# Substitutions in a nanobody designed against dihydropteroate synthase

Target, an archaeal dihydropteroate synthase: MLVISERINGLFAAVGRAIDARDEKFIQQHAVQQMECGAQALDLNVGPGRDDGPAAMEWLVRTVQEVSDLPLCIDTPGIKTMTAGVKACRNKLIINSTTAEINKMQALFPLAREHDADVICLTMDERGVPNDSESRAEMAMLMMTTAMEHEIMPDRLLLDPLVMPIKAAQDQAMKVIKAMQLFQTLNDPAPRTVVGLSNVSNGAKERSILNRTFLAMLMGAGLGAAIVDVQDAELMAIIKAGELLKAEKLYCDDFLRA

Starting nanobody: QVQLVESGGGLVRPGGSLRLSCAASGSISDIDILGWYRQAPGKQRELVARITKSGYTQYADSVKGRFTISRDNAKNAVYLQMNSLKPEDTAVYYCNATLITVTLIDYWGQGTQVTVSS

In silico complex, binder last:
Amino acid sequence: MLVISERINGLFAAVGRAIDARDEKFIQQHAVQQMECGAQALDLNVGPGRDDGPAAMEWLVRTVQEVSDLPLCIDTPGIKTMTAGVKACRNKLIINSTTAEINKMQALFPLAREHDADVICLTMDERGVPNDSESRAEMAMLMMTTAMEHEIMPDRLLLDPLVMPIKAAQDQAMKVIKAMQLFQTLNDPAPRTVVGLSNVSNGAKERSILNRTFLAMLMGAGLGAAIVDVQDAELMAIIKAGELLKAEKLYCDDFLRA
Amino acid sequence: QVQLVESGGGLVRPGGSLRLSCAASGSISDIDILGWYRQAPGKQRELVARITKSGYTQYADSVKGRFTISRDNAKNAVYLQMNSLKPEDTAVYYCNATLITVTLIDYWGQGTQVTVSS
């Protein structure tokens, strides 16, 4: 499973301050820490509401890629900010994200094609997040067919069923699992799936146990990638154990030391 | 960062009406979803209504046809008009603002009590 670090994000106060100050050492030490915790890719988000979004994203990408060869997941809803990050990036790219809104797809799929980027596709449109698994699958099909019209093959896509907070929408957790199973029927070979795991526990007191539990359930359902807190060592241990239980890695008694 | 404050709750007889208001301290123009949730004692918090920044609305089945959500970006406010109130509508009502990315950002109000009783 592809493990993407969530921690290089301007919503975290220390990271936001470092971006404001253009503090290269803080950002680079933070990126190295994420790699040491087991990140296989780095999600880069400058935070919402910035006047300087494109310049901040360009700076963040250049700063991180000085110390990391990992794939970079450029995380912004803004097309100009996305374009600046994508153009600055020399590492393997993941565009985070498009939706099923036609204007977004028309801007982001050509950008992905030009820069040989993978694309995260959120199963939503201007009407919001669908309330059921089947409507999520319909949006996934629309995005996949639209990507193919732009010469982006399904193996470049990561379909996101949109994990919702249990505090706000307790009925959605199992609908997300069902949606992932439906996504596997949309193409042969099946498209990859991704989630922002921490969404499940937004606003909850017992965040860590909810995240760890839901990750194990998602891995059993065939999850291909997750944006997670790699600083949660127990979460990372569950990922390693899940890979053994799925027969993706060979068991040894010291598997947590590997 | 957005702070949300609800008002307009109170005691009302069955069949009555209330209008809930949610005032935001920051801009709501870029918020993807604004919504109302409710929680009765001993029950799960549930969605009542939500409205996207494009104006699409969604309602819980239990309130369809009785409740109407609206937003006013100029006033940084979201409203819930509640008609034909029933005792089962008794709950604390919470305003929510959600920015949808892969990593969701939620803002919650403190809640306002609605009591439907004879």
């Amino acid at each position: 499973m592809l493990v993407i670090s969530e921690r290089i994000n301007g919503l975290f106060a220390a990271v936001g301050r470092a971006i404001d100050a253009r503090d290269e050492k803080f950002i680079q030490q933070h990126a190295v820490q994420q790699m040491e915790c087991g990140a296989q890719a780095l999600d880069l988000n400058v935070g919402p509401g910035r006047d300087d979004g494109p310049a901040a994203m360009e700076w963040l990408v250049r700063t991180v890629q000085e110390v990391s060869d990992l794939p970079l997941c450029i995380d912004t809803p803004g097309i100009k900010t996305m374009t600046a990050g994508v153009k600055a990036c020399r590492n393997k790219l993941i565009i985070n994200s498009t939706t099923a809104e036609i204007n977004k797809m028309q801007a982001l799929f050509p950008l992905a094609r030009e820069h040989d980027a993978d694309v995260i596709c959120l199963t939503m449109d201007e009407r919001g997040v669908p309330n059921d698994s089947e409507s999520r699958a319909e949006m996934a099909m629309l995005m996949m067919t639209t990507a193919m019209e732009h010469e982006i093959m399904p193996d470049r896509l990561l379909l996101d069923p949109l994990v919702m907070p249990i505090k706000a929408a307790q009925d959605q957790a199992m609908k997300v699992i069902k949606a992932m199973q439906l996504f596997q029927t949309l193409n042969d070979p099946a498209p990859r799936t991704v989630v922002g795991l921490s969404n499940v526990s937004n606003g909850a007191k017992e965040r860590s146990i909810l995240n760890r539990t839901f990750l194990a359930m998602l891995m059993g359902a065939g999850l291909g990638a997750a944006i997670v807190d790699v600083q949660d060592a127990e979460l990372m241990a569950i990922i390693k154990a899940g890979e053994l239980l799925k027969a993706e890695k060979l068991y040894c008694d010291d598997f947590l030391r590997a | 960062q957005v702070q949300l404050v609800e008002s307009g709750g109170g005691l009302v007889r069955p069949g009555g009406s209330l209008r809930l208001s949610c005032a935001a301290s920051g801009s709501i123009s870029d918020i993807d979803i604004l919504g109302w949730y409710r929680q009765a004692p001993g029950k799960q918090r549930e969605l009542v209504a939500r409205i996207t920044k494009s104006g699409y609305t969604q309602y819980a089945d239990s309130v369809k046809g009785r409740f109407t959500i609206s937003r006013d970006n100029a006033k940084n406010a979201v409203y819930l008009q509640m008609n034909s109130l029933k005792p089962e509508d008794t709950a604390v009502y919470y305003c929510n603002a959600t920015l949808i990315t892969v990593t969701l950002i939620d803002y919650w109000g403190q809640g306002t009590q609605v009591t439907v009783s004879s």

At the outset, the nanobody's CDR2 lay against the target's E126–R127 loop. CDR3 reached nonpolar target residues, including L122, M124 and I227, and its backbone hydrogen-bonded to the target's N199 and N202.

All structures and binding effects here were computed, and would need experiments to confirm them. Each mutant was compared with the reference, the best design up to that point. Substitutions are always in the nanobody, and numbering runs sequentially along each chain, without an antibody scheme.

## I100→T

The binder with I100→T was predicted to match the reference. In CDR3, threonine rested on the target's M124 just as isoleucine had, so that contact survived a smaller, more polar side chain.

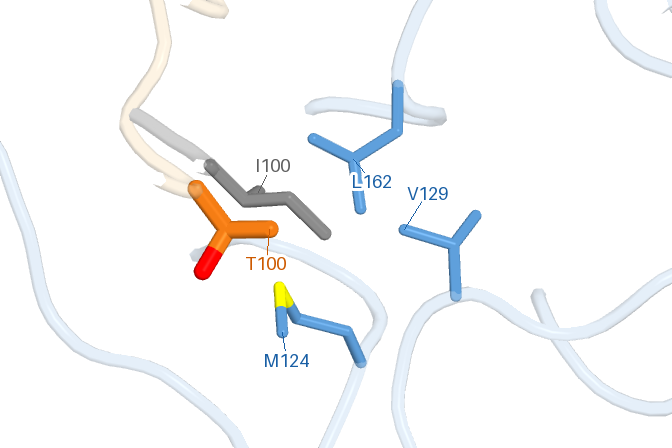
I100→T beside target M124, V129 and L162, with the old side chain gray, the new one orange and target residues blue. Here and below, any dashes link polar atoms that lie close in one sampled model; the description keeps to bonds found in a majority of the models.

## I100→V

Predicted affinity improved after I100→V, and this mutant became the reference. Valine kept the target's M124 and added its V129 and L162. Since similarly shaped threonine had brought no gain, this greasy patch seemed to prefer a side chain both compact and nonpolar.

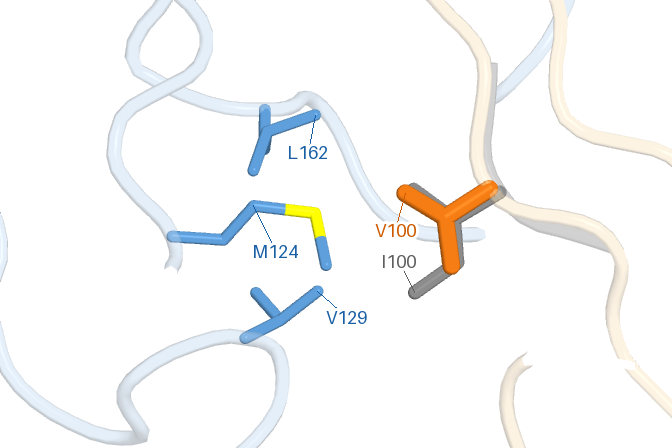
I100→V with target M124, V129 and L162.

## V102→T

With V102→T in place, modelled binding stayed level. This CDR3 valine had nestled against the target's N96, L122 and I227. Threonine gave up L122 but hydrogen-bonded to N96, plausibly an even trade. Valine was kept.

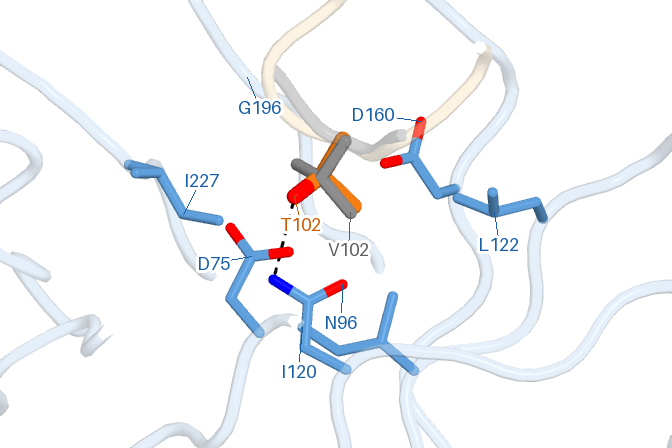
V102→T among target N96, L122 and I227.

## T103→I and D106→L

T103→I with D106→L left the binder about equally potent in the prediction. Both CDR3 positions went from glancing contact to packing, I103 on the target's I227 and L106 on its P165 and N202. Nanobody R50 also gained a hydrogen bond to the target's R127 backbone. The added contacts brought no evident benefit, and neither substitution was retained.

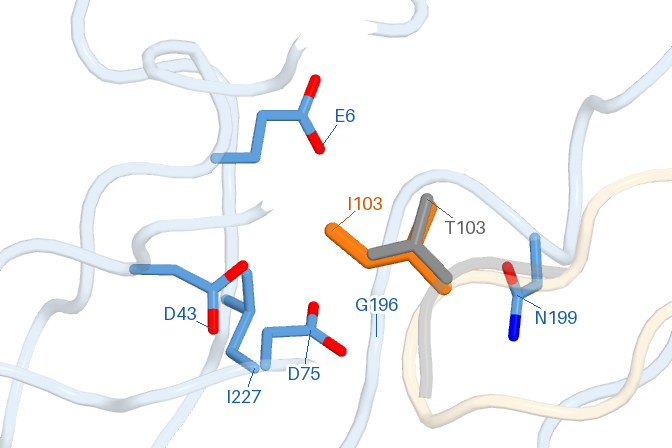
T103→I near target N199 and I227.

## I33→E and T103→N

I33→E with T103→N probably made a far better binder, by the computed estimate, and both entered the reference. In CDR1, I33 had only grazed the target's G128 and V129, whereas glutamate hydrogen-bonded to the V129 backbone. A carboxylate is a good acceptor for an exposed backbone NH. N103, like threonine, made only faint contacts. The new bond was a tempting explanation, but neither substitution was tested alone.

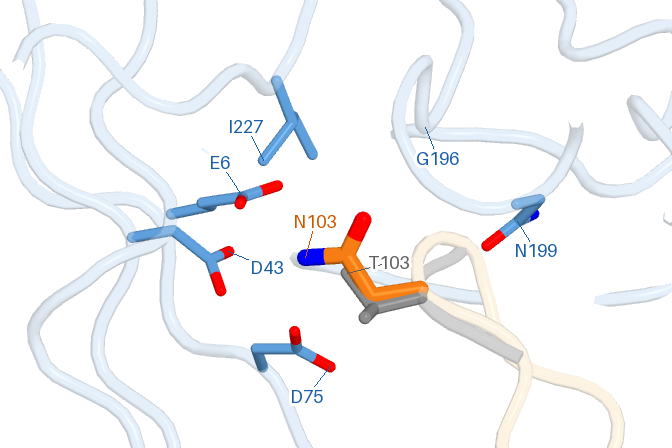
T103→N near target E6, D75, N199 and I227.

## E33→W

The binder with E33→W was predicted to underperform the reference by a wide margin. Tryptophan spread over the target's M124, G128, V129, L162 and M164, but the hydrogen bond to V129 vanished. Nanobody R50 lost its own bond to that backbone, and V100 lost its packing on V129. Hydrophobic bulk apparently could not replace this polar attachment to the loop.

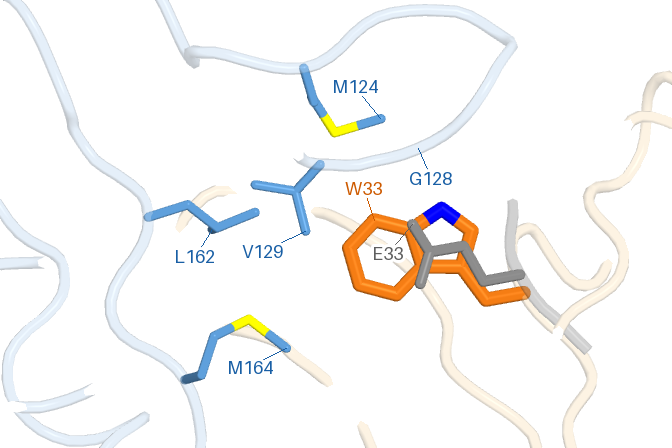
E33→W with target M124, G128, V129 and M164.

## E33→F and N103→V

Predicted affinity dropped sharply after E33→F and N103→V. Phenylalanine lay on the target's G128 and V129 without glutamate's hydrogen bond, while V103 just brushed target N199. Nanobody V100, V102 and D106 each lost a contact too. The result echoed the tryptophan mutant, although V103 may have contributed.

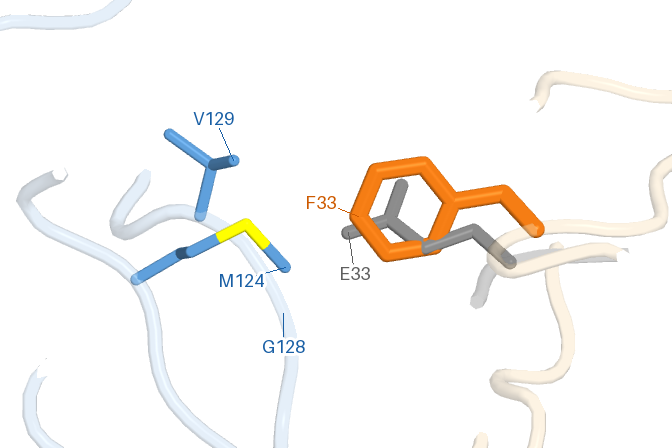
E33→F beside target M124, G128 and V129.

## Y56→R

With Y56→R in place, modelled binding fell steeply. The CDR2 tyrosine had packed on the target's E126 and R127, while arginine scarcely reached R127 and N131. Losing the flat ring, and putting a positive charge near R127, may both have hurt. Nanobody R50 and D106 lost hydrogen bonds, and a new salt bridge from nanobody K53 to target E101 did not make up the difference.

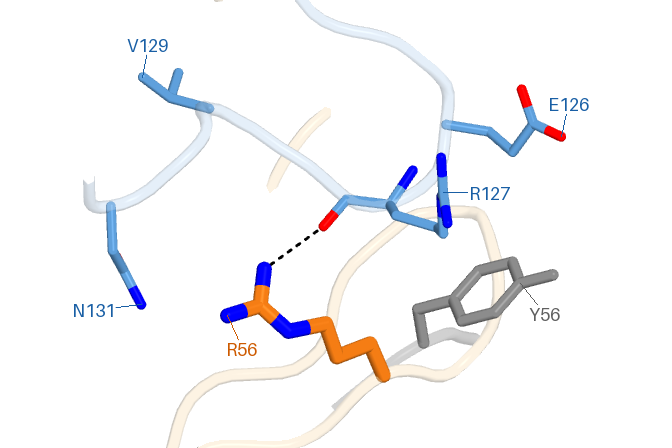
Y56→R near target E126, R127 and N131.

## T52→K and V100→F

T52→K with V100→F rendered the binder far less potent in the prediction. In CDR2, lysine still touched the target's R127 but lacked threonine's hydrogen bond to the E126 backbone. F100 extended valine's contacts to target L162 and M164, yet nanobody E33 and R50 both let go of the V129 backbone. Either larger side chain could have disturbed the fit against the loop.

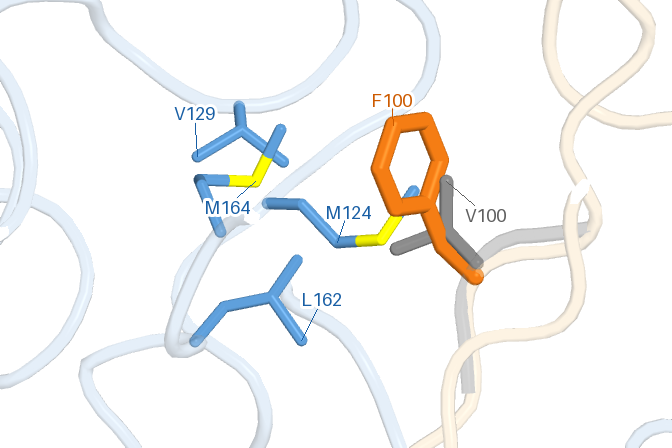
V100→F with target M124, V129, L162 and M164.

## N103→L

N103→L was probably a neutral change for computed binding. Leucine settled on the target's E6, G196 and I227, which asparagine had only skimmed, while nanobody V102 lost contact with target I120. Filling this space again brought no clear reward, so asparagine stayed.

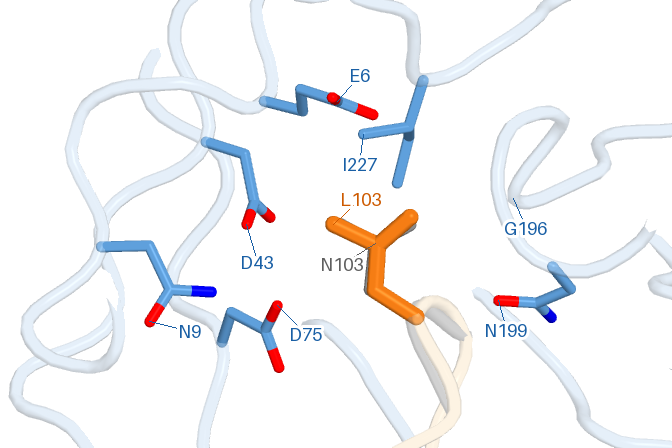
N103→L near target E6, G196 and I227.

## L104→R

The binder with L104→R was predicted to bind far more weakly than the reference. Arginine kept this CDR3 position's packing on the target's M164 and N199, retained the backbone bonds to N199 and N202, and added P165. The contacts did not explain the loss, though placing a charge against methionine and proline could be costly.

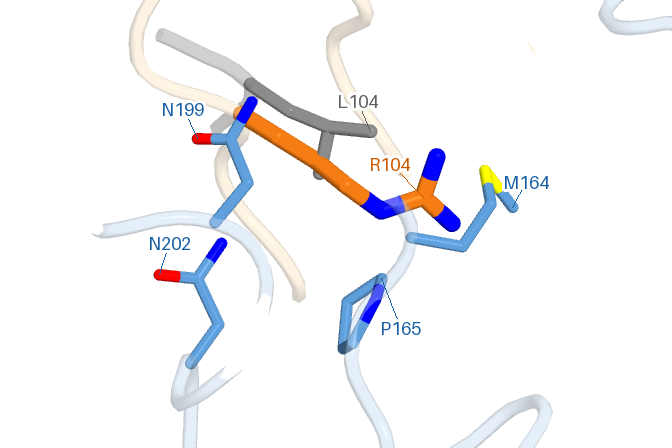
L104→R with target M164, P165, N199 and N202.

## R50→W and T101→V

Predicted affinity was greatly reduced after R50→W and T101→V. In the reference, R50 of CDR2 hydrogen-bonded to the target's V129 backbone, and T101 of CDR3 lightly touched target L122 and N199. The mutant could not be placed reliably on the target, so its contacts were unknown. Removing arginine's bond was one plausible cause, but the two effects could not be separated.

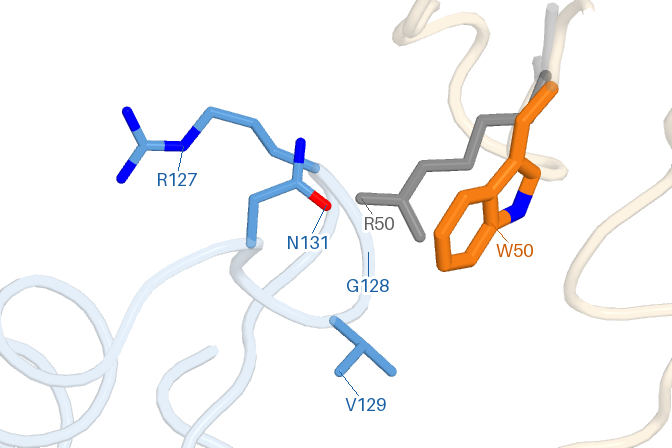
R50→W with target R127, G128, V129 and N131.

## L104→I and I105→V

With L104→I and I105→V in place, modelled binding held steady. I104 reproduced leucine's packing and backbone bonds, while the shorter V105 kept the target's L11 but lost P48. This stretch of CDR3 seemed to tolerate modest changes among aliphatic side chains. The reference was unchanged.

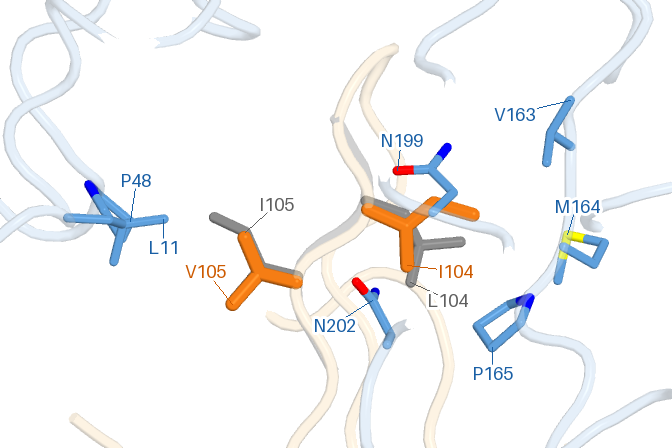
L104→I and I105→V with target L11, P48, M164 and N199.

## V102→G

V102→G made the binder less potent in the prediction. Valine had packed on the target's N96, I120, L122 and I227 and made a backbone hydrogen bond to N199. Glycine left only marginal contacts and lost that bond. Because threonine had been tolerated, the pocket likely needed a small branched side chain to fill it and steady the loop.

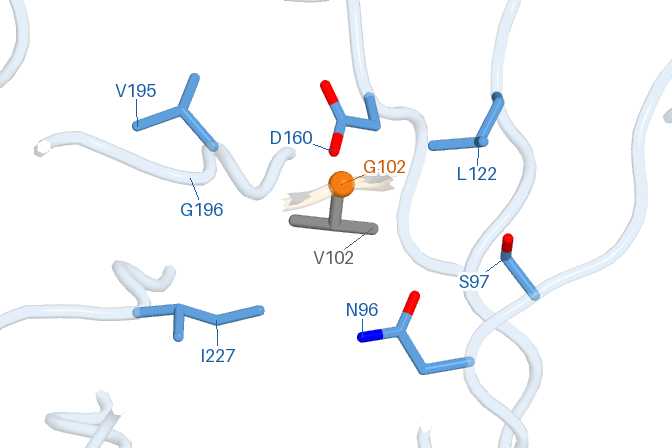
V102→G among target N96, L122 and I227.

## Y56→K

Y56→K probably gave a far worse binder, according to the model. Lysine lost tyrosine's packing on the target's E126 and hardly touched R127. As with arginine, nanobody K53 paired with target E101, but this time both E33 and R50 lost their bonds to the target's V129. A flexible cation again seemed a poor stand-in for the ring.

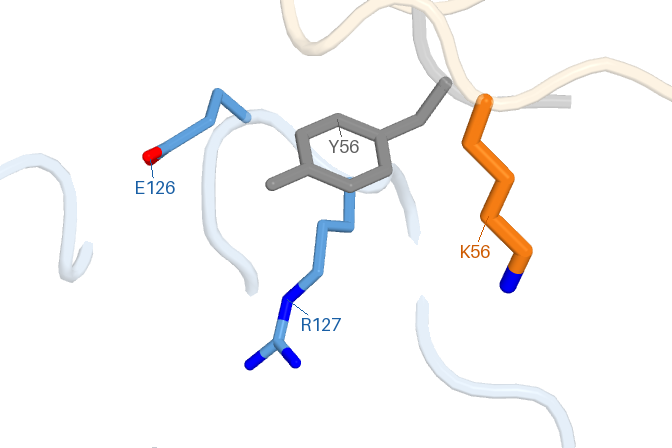
Y56→K beside target E126 and R127.

## T101→A

The binder with T101→A was predicted to outbind the reference, and replaced it. Both residues only grazed the target's L122 and N199, with alanine also brushing L162. So small a difference in contacts did not account for the gain. Perhaps a smaller side chain let CDR3 sit more comfortably.

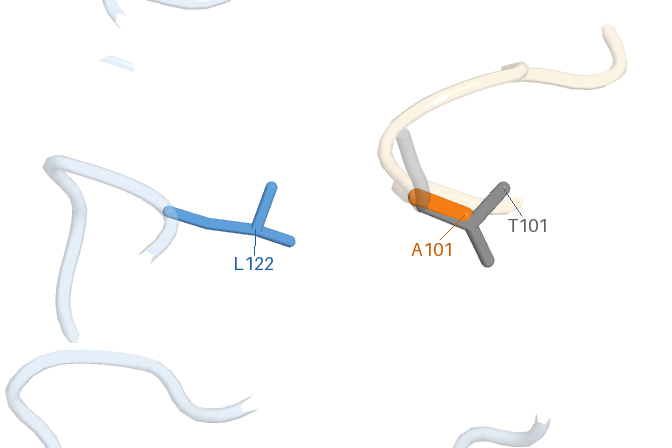
T101→A near target L122.

## T52→F and Y56→D

Predicted affinity was much lower after T52→F and Y56→D. F52 packed on the target's R127 and G128 but lost the hydrogen bond to the E126 backbone. D56 kept contact with R127 but not E126. An acid beside the target's arginine was not enough to offset these losses, though their separate costs were unknown.

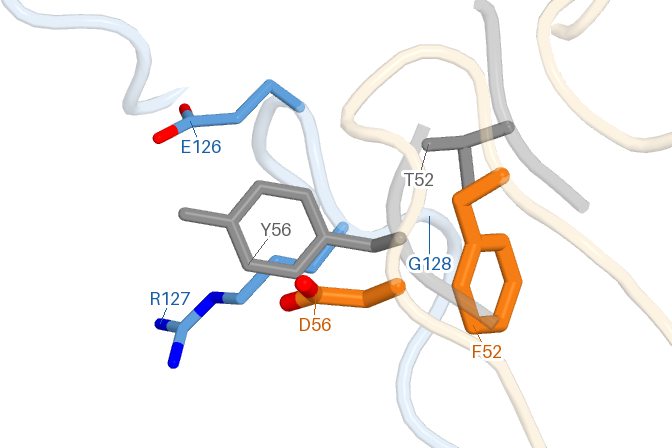
T52→F and Y56→D with target E126, R127 and G128.

## The final design

The best design carried I33→E, I100→V, T101→A and T103→N. It was predicted to bind far better than the starting nanobody, with a confidently modelled interface.

Final nanobody: QVQLVESGGGLVRPGGSLRLSCAASGSISDIDELGWYRQAPGKQRELVARITKSGYTQYADSVKGRFTISRDNAKNAVYLQMNSLKPEDTAVYYCNATLVAVNLIDYWGQGTQVTVSS

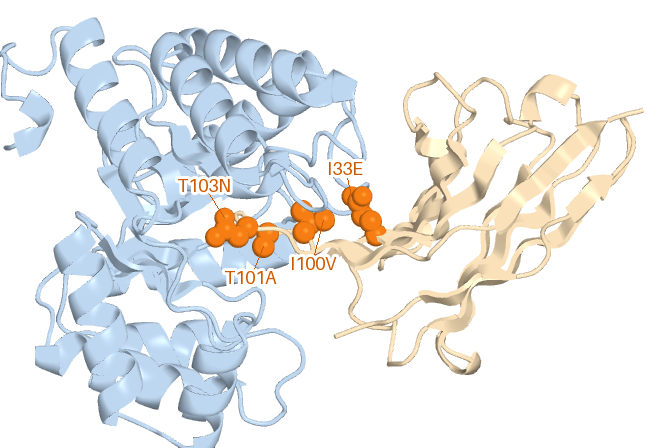
The final complex, with the target pale blue, the binder pale orange and side chains that differ from the start as orange spheres.

## What this target wants from a binder

The predictions favored hydrogen bonds to the backbone of the target's E126–V129 loop, supplied by nanobody E33, R50 and T52, with the ring of Y56 lying on target E126 and R127. Every mutant that replaced one of these four fared far worse, although R50 and T52 were only changed alongside other positions.

In CDR3, the predictions favored compact side chains: valine at 100 against the target's M124 and V129, alanine at 101, and valine or threonine at 102 near target N96 and I227. Position 104 suited leucine or isoleucine, with its backbone bonded to target N199 and N202. Position 105 accepted isoleucine or valine against target L11, and 103 could be polar or aliphatic.

The models argued against aromatics at 33, charged replacements for Y56, glycine at 102 and arginine at 104. Extra packing was no guarantee of better predicted binding, especially when it came at the cost of hydrogen bonds to the target's loop.